# Mutating a minibinder against the ribosomal silencing factor RsfS

The starting design was an 80-residue minibinder that laid two helices against its target, the ribosomal silencing factor RsfS from Candidatus Schekmanbacteria. Every structure and binding outcome described here came from computation, not experiment.

Target sequence: MQAVQFALDKKAEEPVVFDVRKFTSIADYFFICHGNSDRQVKAITENIIEQFKNTGIKHLSAEGFGQCTWVILDYSDVIVHVFRKEERDYYNLEGLWGDATRVKIATAKKQG

Starting binder: MNERRLREALRRLLREAHRRGPEQAAQFLRALPAVNEYLRGDEEARARAKRRFKEVMGEHGGYSEEEAERILRLIEEAAR

Modelled complex:
């Protein structure tokens, strides 16, 4: 769940994680968050990439970086989706899997 | 079933869908449960899943029926 912490460092909004293993083989988890503008989406995405790179982890692919309205980062077992808010609401991927697949996010901020 | 090959094929198809357009990527992701039912279901479930997959893939001007069937065959072959 390192991606959640990296996204929160750049104030990504409303991060959620879905366990998609029951519905598809494409990944174990989808991480979804948004920025309020394409510039914020770019900043969030760049931070996630840089922080993983600093730990020795590189994404296998990245899509959507040219427009930054919906960026997809492939981190093997996790697919990261960074949306602009308008696109997050429009595509509503979260409605596909319902609340039962949502994973509770444990943030480092509460570890005293 | 070869889970690793299947995952790699689905990832490649997602990348191709996104390059084609965000609507195509959205429809491919929406169709993933139907892929799972197609690969794991009995004969009746497979038939329903195939119809559902083609329907979802074709929404919003996404994929033709023939393209969707070709994609499903590629996925099935990758799963072997």
């Amino acid at each position: 769940m390192q991606a959640v912490q990296f996204a929160l460092d750049k104030k990504a909004e409303e991060p959620v994680v879905f366990d998609v293993r029951k519905f598809t083989s494409i990944a174990d988890y989808f991480f979804i968050c948004h920025g309020n503008s394409d510039r914020q989406v770019k900043a969030i995405t760049e931070n996630i990439i840089e922080q993983f790179k600093n730990t020795g982890i590189k994404h296998l692919s990245a899509e959507g970086f040219g427009q930054c309205t919906w960026v997809i980062l492939d981190y093997s077992d996790v697919i990261v989706h960074v949306f602009r808010k308008e696109e997050r609401d429009y595509y509503n991927l979260e409605g596909l899997w319902g609340d039962a697949t949502r994973v509770k996010i444990a943030t480092a901020k509460k570890q005293g | 079933m070869n889970e690793r090959r299947l995952r790699e094929a689905l990832r490649r198809l997602l990348r191709e869908a996104h390059r084609r357009g965000p609507e195509q990527a959205a429809q491919f992701l929406r169709a993933l449960p139907a892929v799972n039912e197609y690969l794991r279901g009995d004969e009746e479930a497979r038939a329903r899943a195939k119809r559902r997959f083609k329907e979802v893939m074709g929404e919003h001007g996404g994929y033709s029926e023939e393209e969707a069937e070709r994609i499903l065959r590629l996925i099935e072959e990758a799963a072997r």

The binder's first helix ran from the target's loop at Ser25 and Ile26, past its acidic Asp28, Asp77 and Asp74, to the strand residues Glu63 and Trp70. The second helix covered the target's Trp70, Tyr91 and Leu93, then returned to the same loop near Phe23. Each variant mutated the best design so far and was compared with it.

## Leu10His + Arg11Tyr

This pair likely disfavored complex formation, and strongly. His10 kept the target's Ile26 but lost its Ser25. Tyr11 hydrogen-bonded to the target's Asp74, giving up arginine's salt bridge there and its bonds to the backbone of Ile26 and Ser76. Either change could have been responsible.

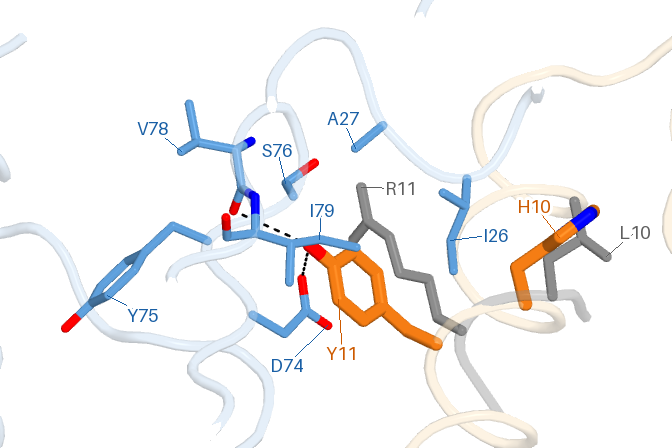
Leu10His + Arg11Tyr near the target's Ile26, Asp74 and Ile79, with old side chains gray, new ones orange and target residues blue. Dashes in these pictures mark polar contacts in a single prediction; the text goes by what most predictions agree on, which may be fewer bonds.

## Ala25Gly

With Ala25Gly in place, the target was predicted to be engaged about as well as before. Alanine's methyl group had rested on the target's Trp70, which glycine hardly reached. That small contact seemed dispensable, but without a gain the starting design stayed.

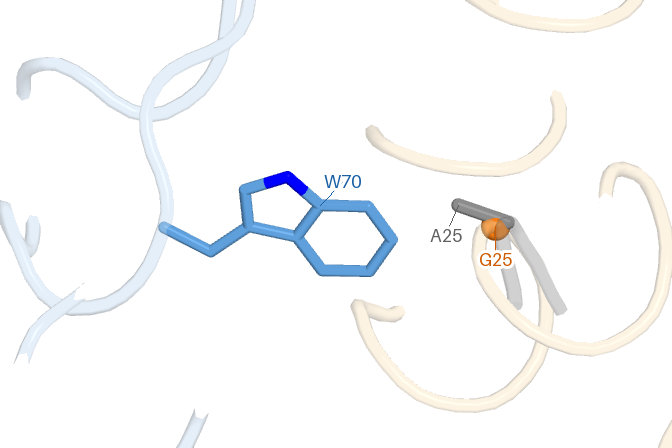
Ala25Gly beside the target's Trp70.

## Arg15Asp + Ala26Pro

The takeaway here was that predicted binding deteriorated sharply. The variant could not be placed reliably, so its contacts were unknown. Aspartate would bring negative charge toward the target's Glu63, where arginine had packed. Proline, which lacks a backbone amide hydrogen, could distort the helix where alanine had met the target's Trp70 and Tyr91.

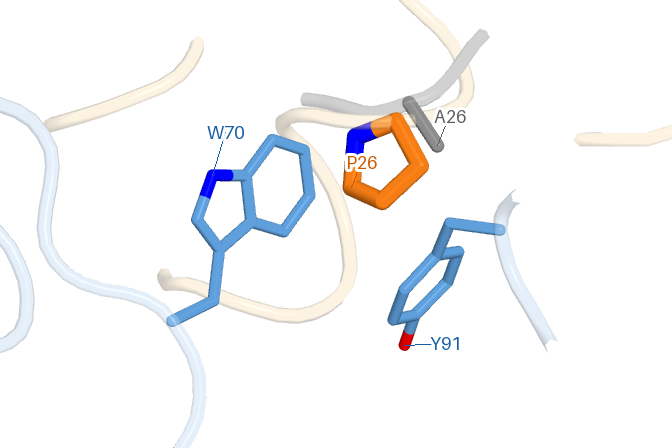
Ala26Pro, laid onto the earlier design's pose, with the target's Trp70 and Tyr91.

## Ala25Gly + Leu32Tyr

Together these likely disfavored complex formation by a wide margin. Gly25 again hardly reached the target's Trp70, but it had been tolerated alone, which pointed to the tyrosine. Leu32 had packed against the target's Thr24 and Ile26. Tyr32 exchanged Ile26 for Phe23 and a bond to the Ser25 backbone, while the binder's Asn36 lost its hold on that loop. The ring may have been too bulky.

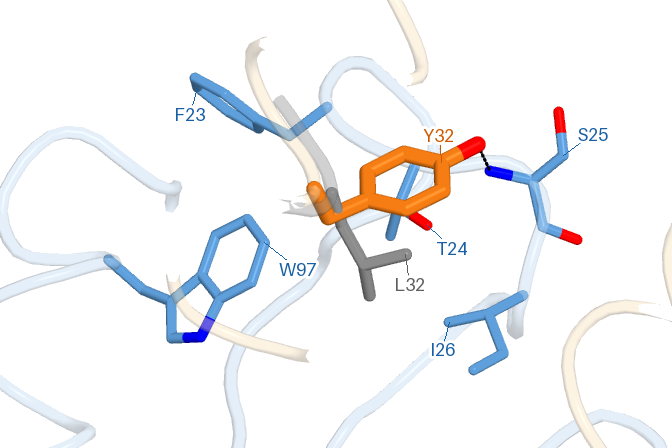
Leu32Tyr against the target's Phe23, Thr24, Ser25 and Ile26.

## Asn36Tyr

With Asn36Tyr, the modelled target was engaged about as well as by the best design so far, which was retained. Asparagine had bonded to the backbone of the target's Lys22 and touched Phe23. Tyrosine lay across Lys22, Phe23 and Thr24, perhaps repaying the lost hydrogen bond with broader packing.

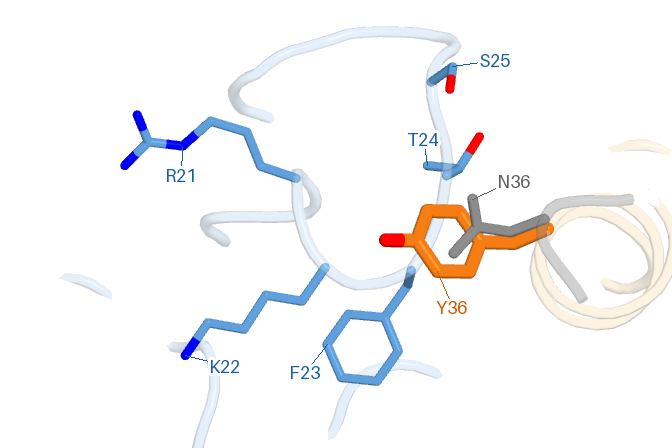
Asn36Tyr beside the target's Lys22, Phe23 and Thr24.

## Arg7Tyr

For Arg7Tyr, the message was that predicted binding deteriorated. Arginine had formed salt bridges with the target's Asp28 and Asp77, bonded to its Ser25 backbone and packed on Ile26 and Ala27. Tyrosine kept only Ile26, and the binder's Glu3 also let go of the target's Ser25. A neutral ring was apparently a poor partner for two carboxylates.

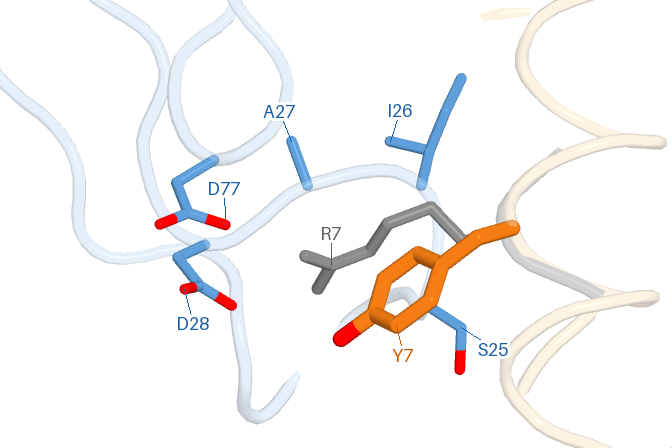
Arg7Tyr near the target's Ile26, Asp28 and Asp77.

## His18Phe + Gly62Leu

This pair likely favored complex formation, and it became the best design so far. Histidine had touched the target's Glu63 and Ile72 and bonded to the Trp70 backbone. Phenylalanine gave up that bond but packed against all three, plus Gly64. Elsewhere, the binder's Arg40 gained a bond to the target's Ser25, and the binder's Leu14 lost the target's Ile72.

Position 62, in a binder loop, made no lasting target contact with either residue. Broader nonpolar packing at position 18 was a plausible explanation, but an indirect effect of Leu62 could not be excluded.

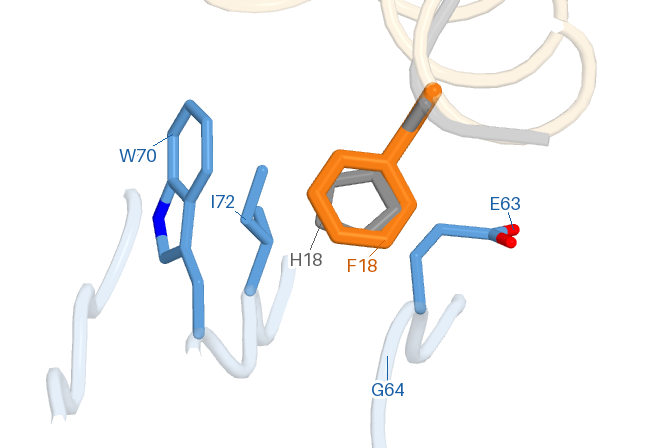
His18Phe among the target's Glu63, Gly64, Trp70 and Ile72.

## Arg19Ser

With Arg19Ser, predicted engagement matched that of the new best design, and arginine stayed. Serine lost the salt bridge to the target's Glu63 and found no replacement. That charge pair evidently added little, as can happen when water competes for both partners.

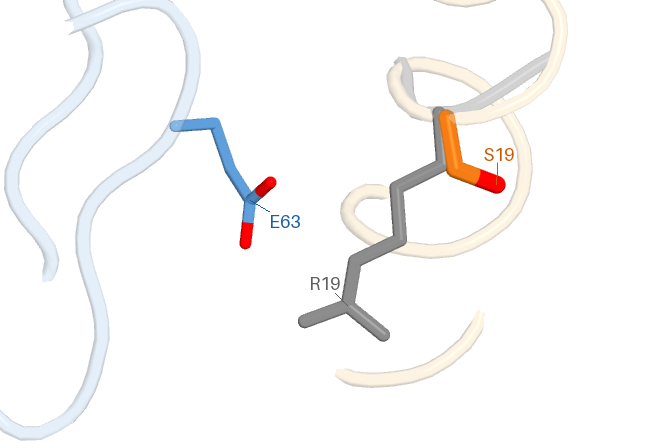
Arg19Ser near the target's Glu63.

## Arg7Ile + Arg15Asn

The upshot was a steep fall in predicted binding. Ile7 only grazed the target's Ser25 and Ile26, with both salt bridges gone, and the binder's Glu3 and Arg11 shed contacts too. Asn15 still packed on the target's Glu63 and added a bond to Ser61. Given the earlier tyrosine result, losing Arg7 was the likelier cause, though this pair could not prove it.

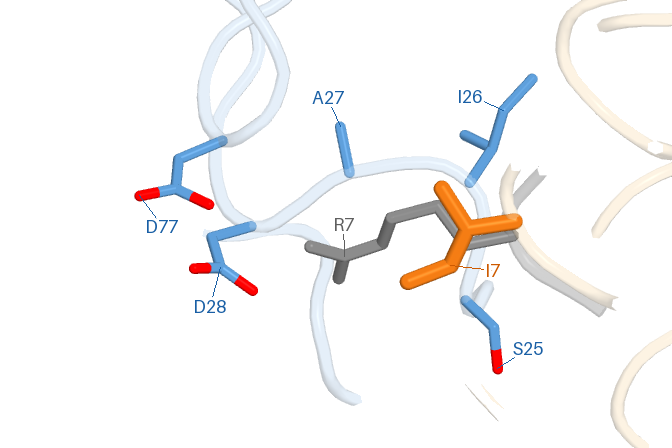
Arg7Ile near the target's Ser25, Ile26, Asp28 and Asp77.

## Phe18Arg

Phe18Arg likely left complex formation unaffected, and phenylalanine was kept. Arginine packed on the target's Glu63 and Ile72 and bonded to its Trp70 backbone, much as histidine had, while neighboring binder residues picked up contacts. An aromatic ring therefore seemed unnecessary here, which left the source of the earlier gain less certain.

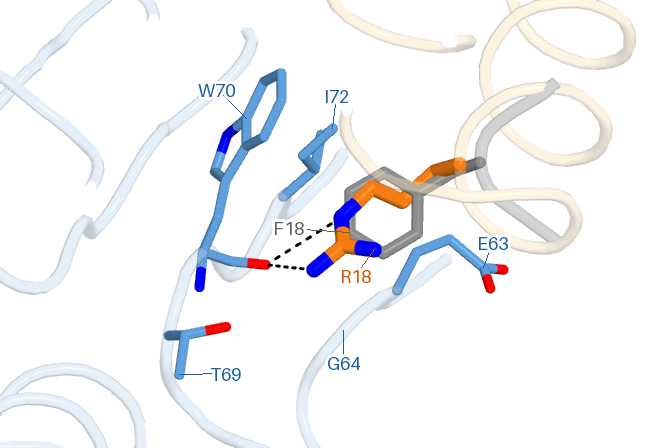
Phe18Arg among the target's Glu63, Trp70 and Ile72.

## Leu10Ala + Arg15Glu

With both in place, the target was predicted to be engaged far worse. Ala10 kept the target's Ile26 but no longer reached its Ser25. Glu15 bonded to the target's Ser61, yet put a negative charge beside Glu63. Lost packing and charge repulsion were both candidates, and this variant could not separate them.

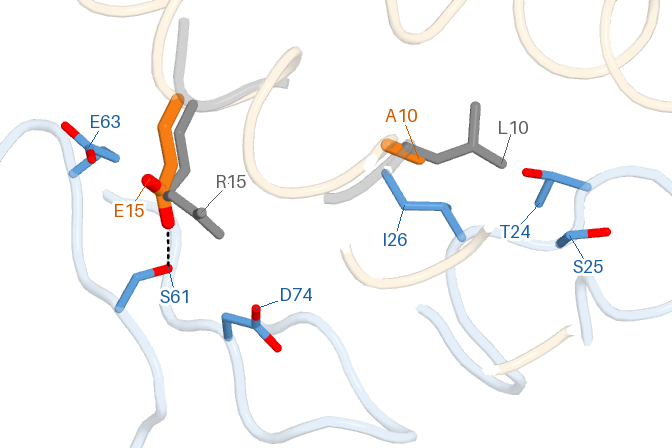
Leu10Ala + Arg15Glu with the target's Ser25, Ile26, Ser61 and Glu63.

## Ala26Gln + Pro33Gly

Here the lesson was that predicted binding deteriorated. Gln26 bonded to the backbone of the target's Tyr91 but lost alanine's contact with Trp70. Position 33 hardly met the target as either proline or glycine. The binder's Glu23, Arg30 and Asn36 lost their hydrogen bonds to the target's Tyr90, Tyr91 and Lys22, respectively. Either the larger side chain or the flexible glycine might have unseated the second helix.

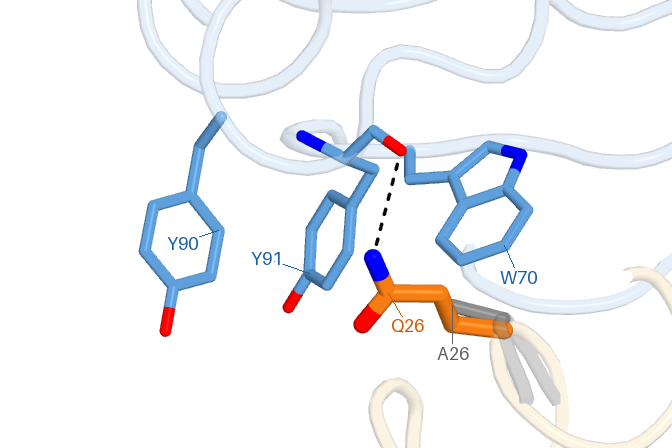
Ala26Gln beside the target's Trp70, Tyr90 and Tyr91.

## Leu32Met

Leu32Met likely made little difference to complex formation, so leucine remained. Methionine kept the target's Thr24 and let go of Ile26. Losing that contact was thus tolerable, suggesting that tyrosine's trouble had come from its bulk, which a flexible chain of roughly leucine's size avoided.

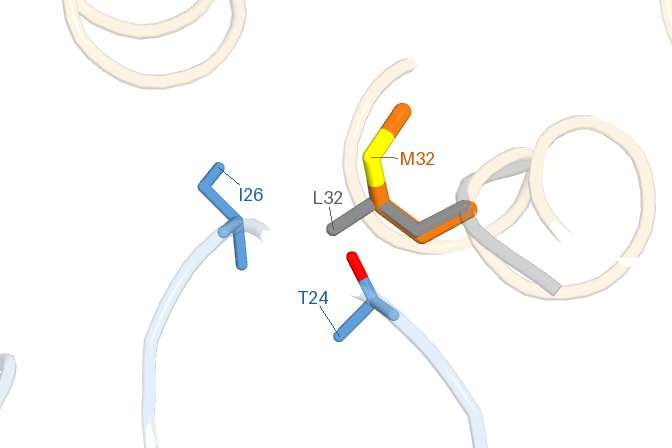
Leu32Met beside the target's Thr24 and Ile26.

## Leu10Ala

With Leu10Ala alone, modelled engagement was far worse than in the best design so far. Alanine again touched the target's Ile26 but not its Ser25, and the binder's Arg40 lost its bond to that serine. Shortening the leucine probably left a gap against the loop. This mutation was enough for a large loss, so the earlier pair said little about Glu15.

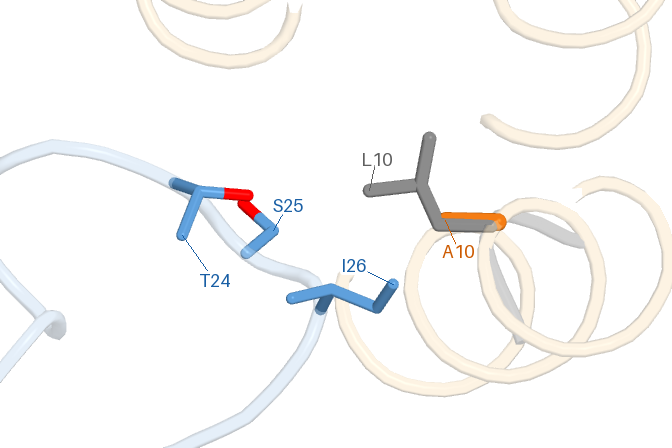
Leu10Ala against the target's Thr24, Ser25 and Ile26.

## Leu14Tyr + Leu32Arg

The takeaway was that predicted binding deteriorated severely, with no trustworthy placement from which to read contacts. Both leucines had packed on the target's Ile26, and Leu32 on its Thr24 as well. A large ring or a charged group could have disrupted that nonpolar packing, but neither was tested alone.

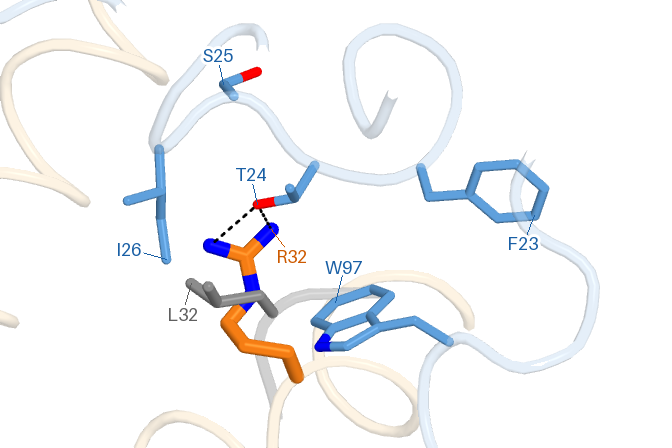
Leu32Arg with the target's Phe23, Thr24 and Ile26.

## Arg15Ser

Arg15Ser likely left complex formation much as it was, and it was not carried forward. Serine still touched the target's Glu63, as arginine had, and added a hydrogen bond to it. Neither length nor positive charge seemed necessary here, which strengthened the case against Ile7 in the pair containing Asn15.

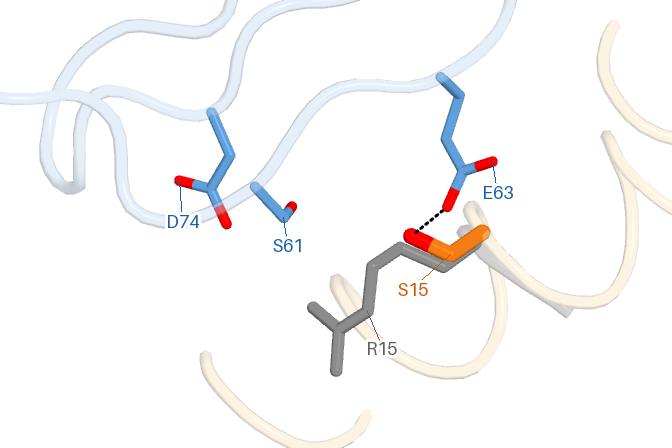
Arg15Ser near the target's Ser61, Glu63 and Asp74.

## Arg11Lys

With Arg11Lys, the target was predicted to be engaged better, and this became the best design so far. Lysine preserved the salt bridge to the target's Asp74, the bond to its Ser76 backbone and the packing on Ile26 and Asp74. It dropped the bond to the Ile26 backbone and the packing on Ser76 and Ile79. Fewer contacts did not explain the gain, although the smaller charged tip may have fitted more easily.

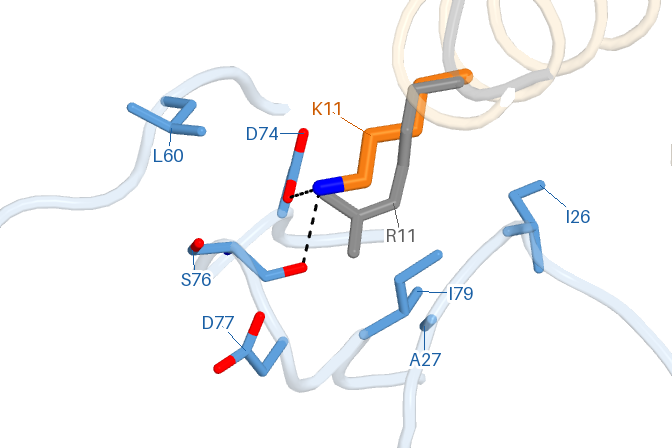
Arg11Lys among the target's Ile26, Asp74, Ser76 and Ile79.

## Leu10Phe

For Leu10Phe, the conclusion was that predicted binding deteriorated greatly, so leucine stayed. Phenylalanine touched the target's Ser25 and Ile26 just as leucine had, so the contacts alone offered no explanation. Together with the alanine result, this suggested a space that needed leucine's particular size and shape.

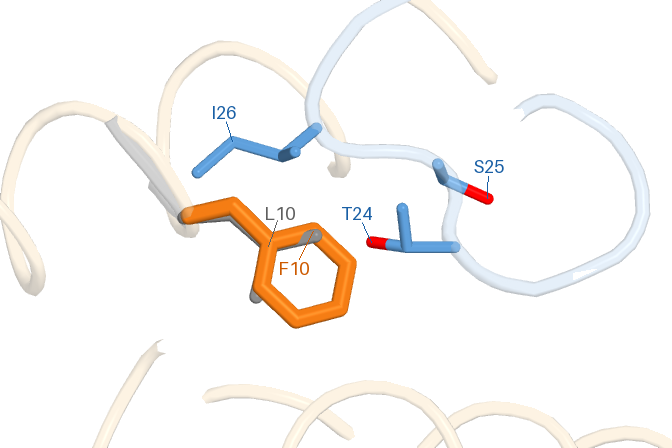
Leu10Phe against the target's Thr24, Ser25 and Ile26.

## The resulting design and what RsfS wants

The best design overall carried Arg11Lys + His18Phe + Gly62Leu. Its interface was modelled with confidence, and its predicted binding was far better than that of the starting design.

Final binder: MNERRLREALKRLLREAFRRGPEQAAQFLRALPAVNEYLRGDEEARARAKRRFKEVMGEHGLYSEEEAERILRLIEEAAR

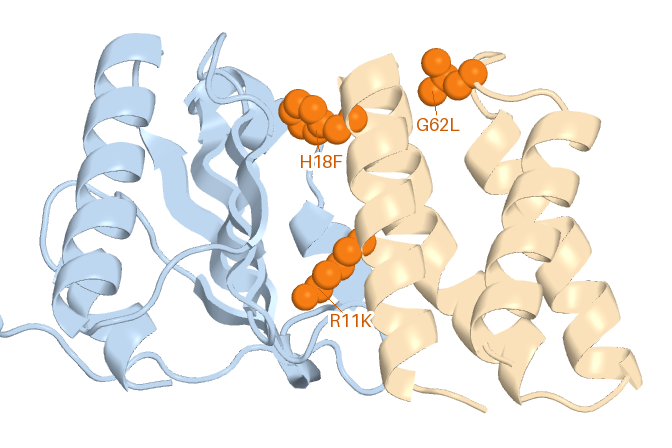
The whole final complex, with the target pale blue, the binder pale orange and the side chains that differ from the start as orange spheres.

The predictions favored a close nonpolar fit around the target's Thr24, Ser25 and Ile26. That meant leucine at binder position 10, and leucine or methionine at 32, with Leu14 alongside. They also favored positive charges facing the neighboring acids: the binder's Arg7 for the target's Asp28 and Asp77, and the binder's Lys11, in preference to arginine, for the target's Asp74.

Near the target's Trp70 and Ile72, phenylalanine and arginine served about equally at binder position 18. The binder's Ala26, Leu29 and Arg30 covered the target's patch from Trp70 to Tyr91, Leu93 and Leu96, though none was tested alone. Binder positions 15, 19, 25 and 36 each tolerated a substitution, and the binder's Leu62 came along without a demonstrated role.

The predictions argued most clearly against shrinking or enlarging the binder's Leu10, replacing its Arg7 with an uncharged residue, or putting a bulky ring at its position 32. Proline or glutamine at binder position 26 and acidic residues facing the target's Glu63 also deserved caution, though they appeared only alongside other mutations.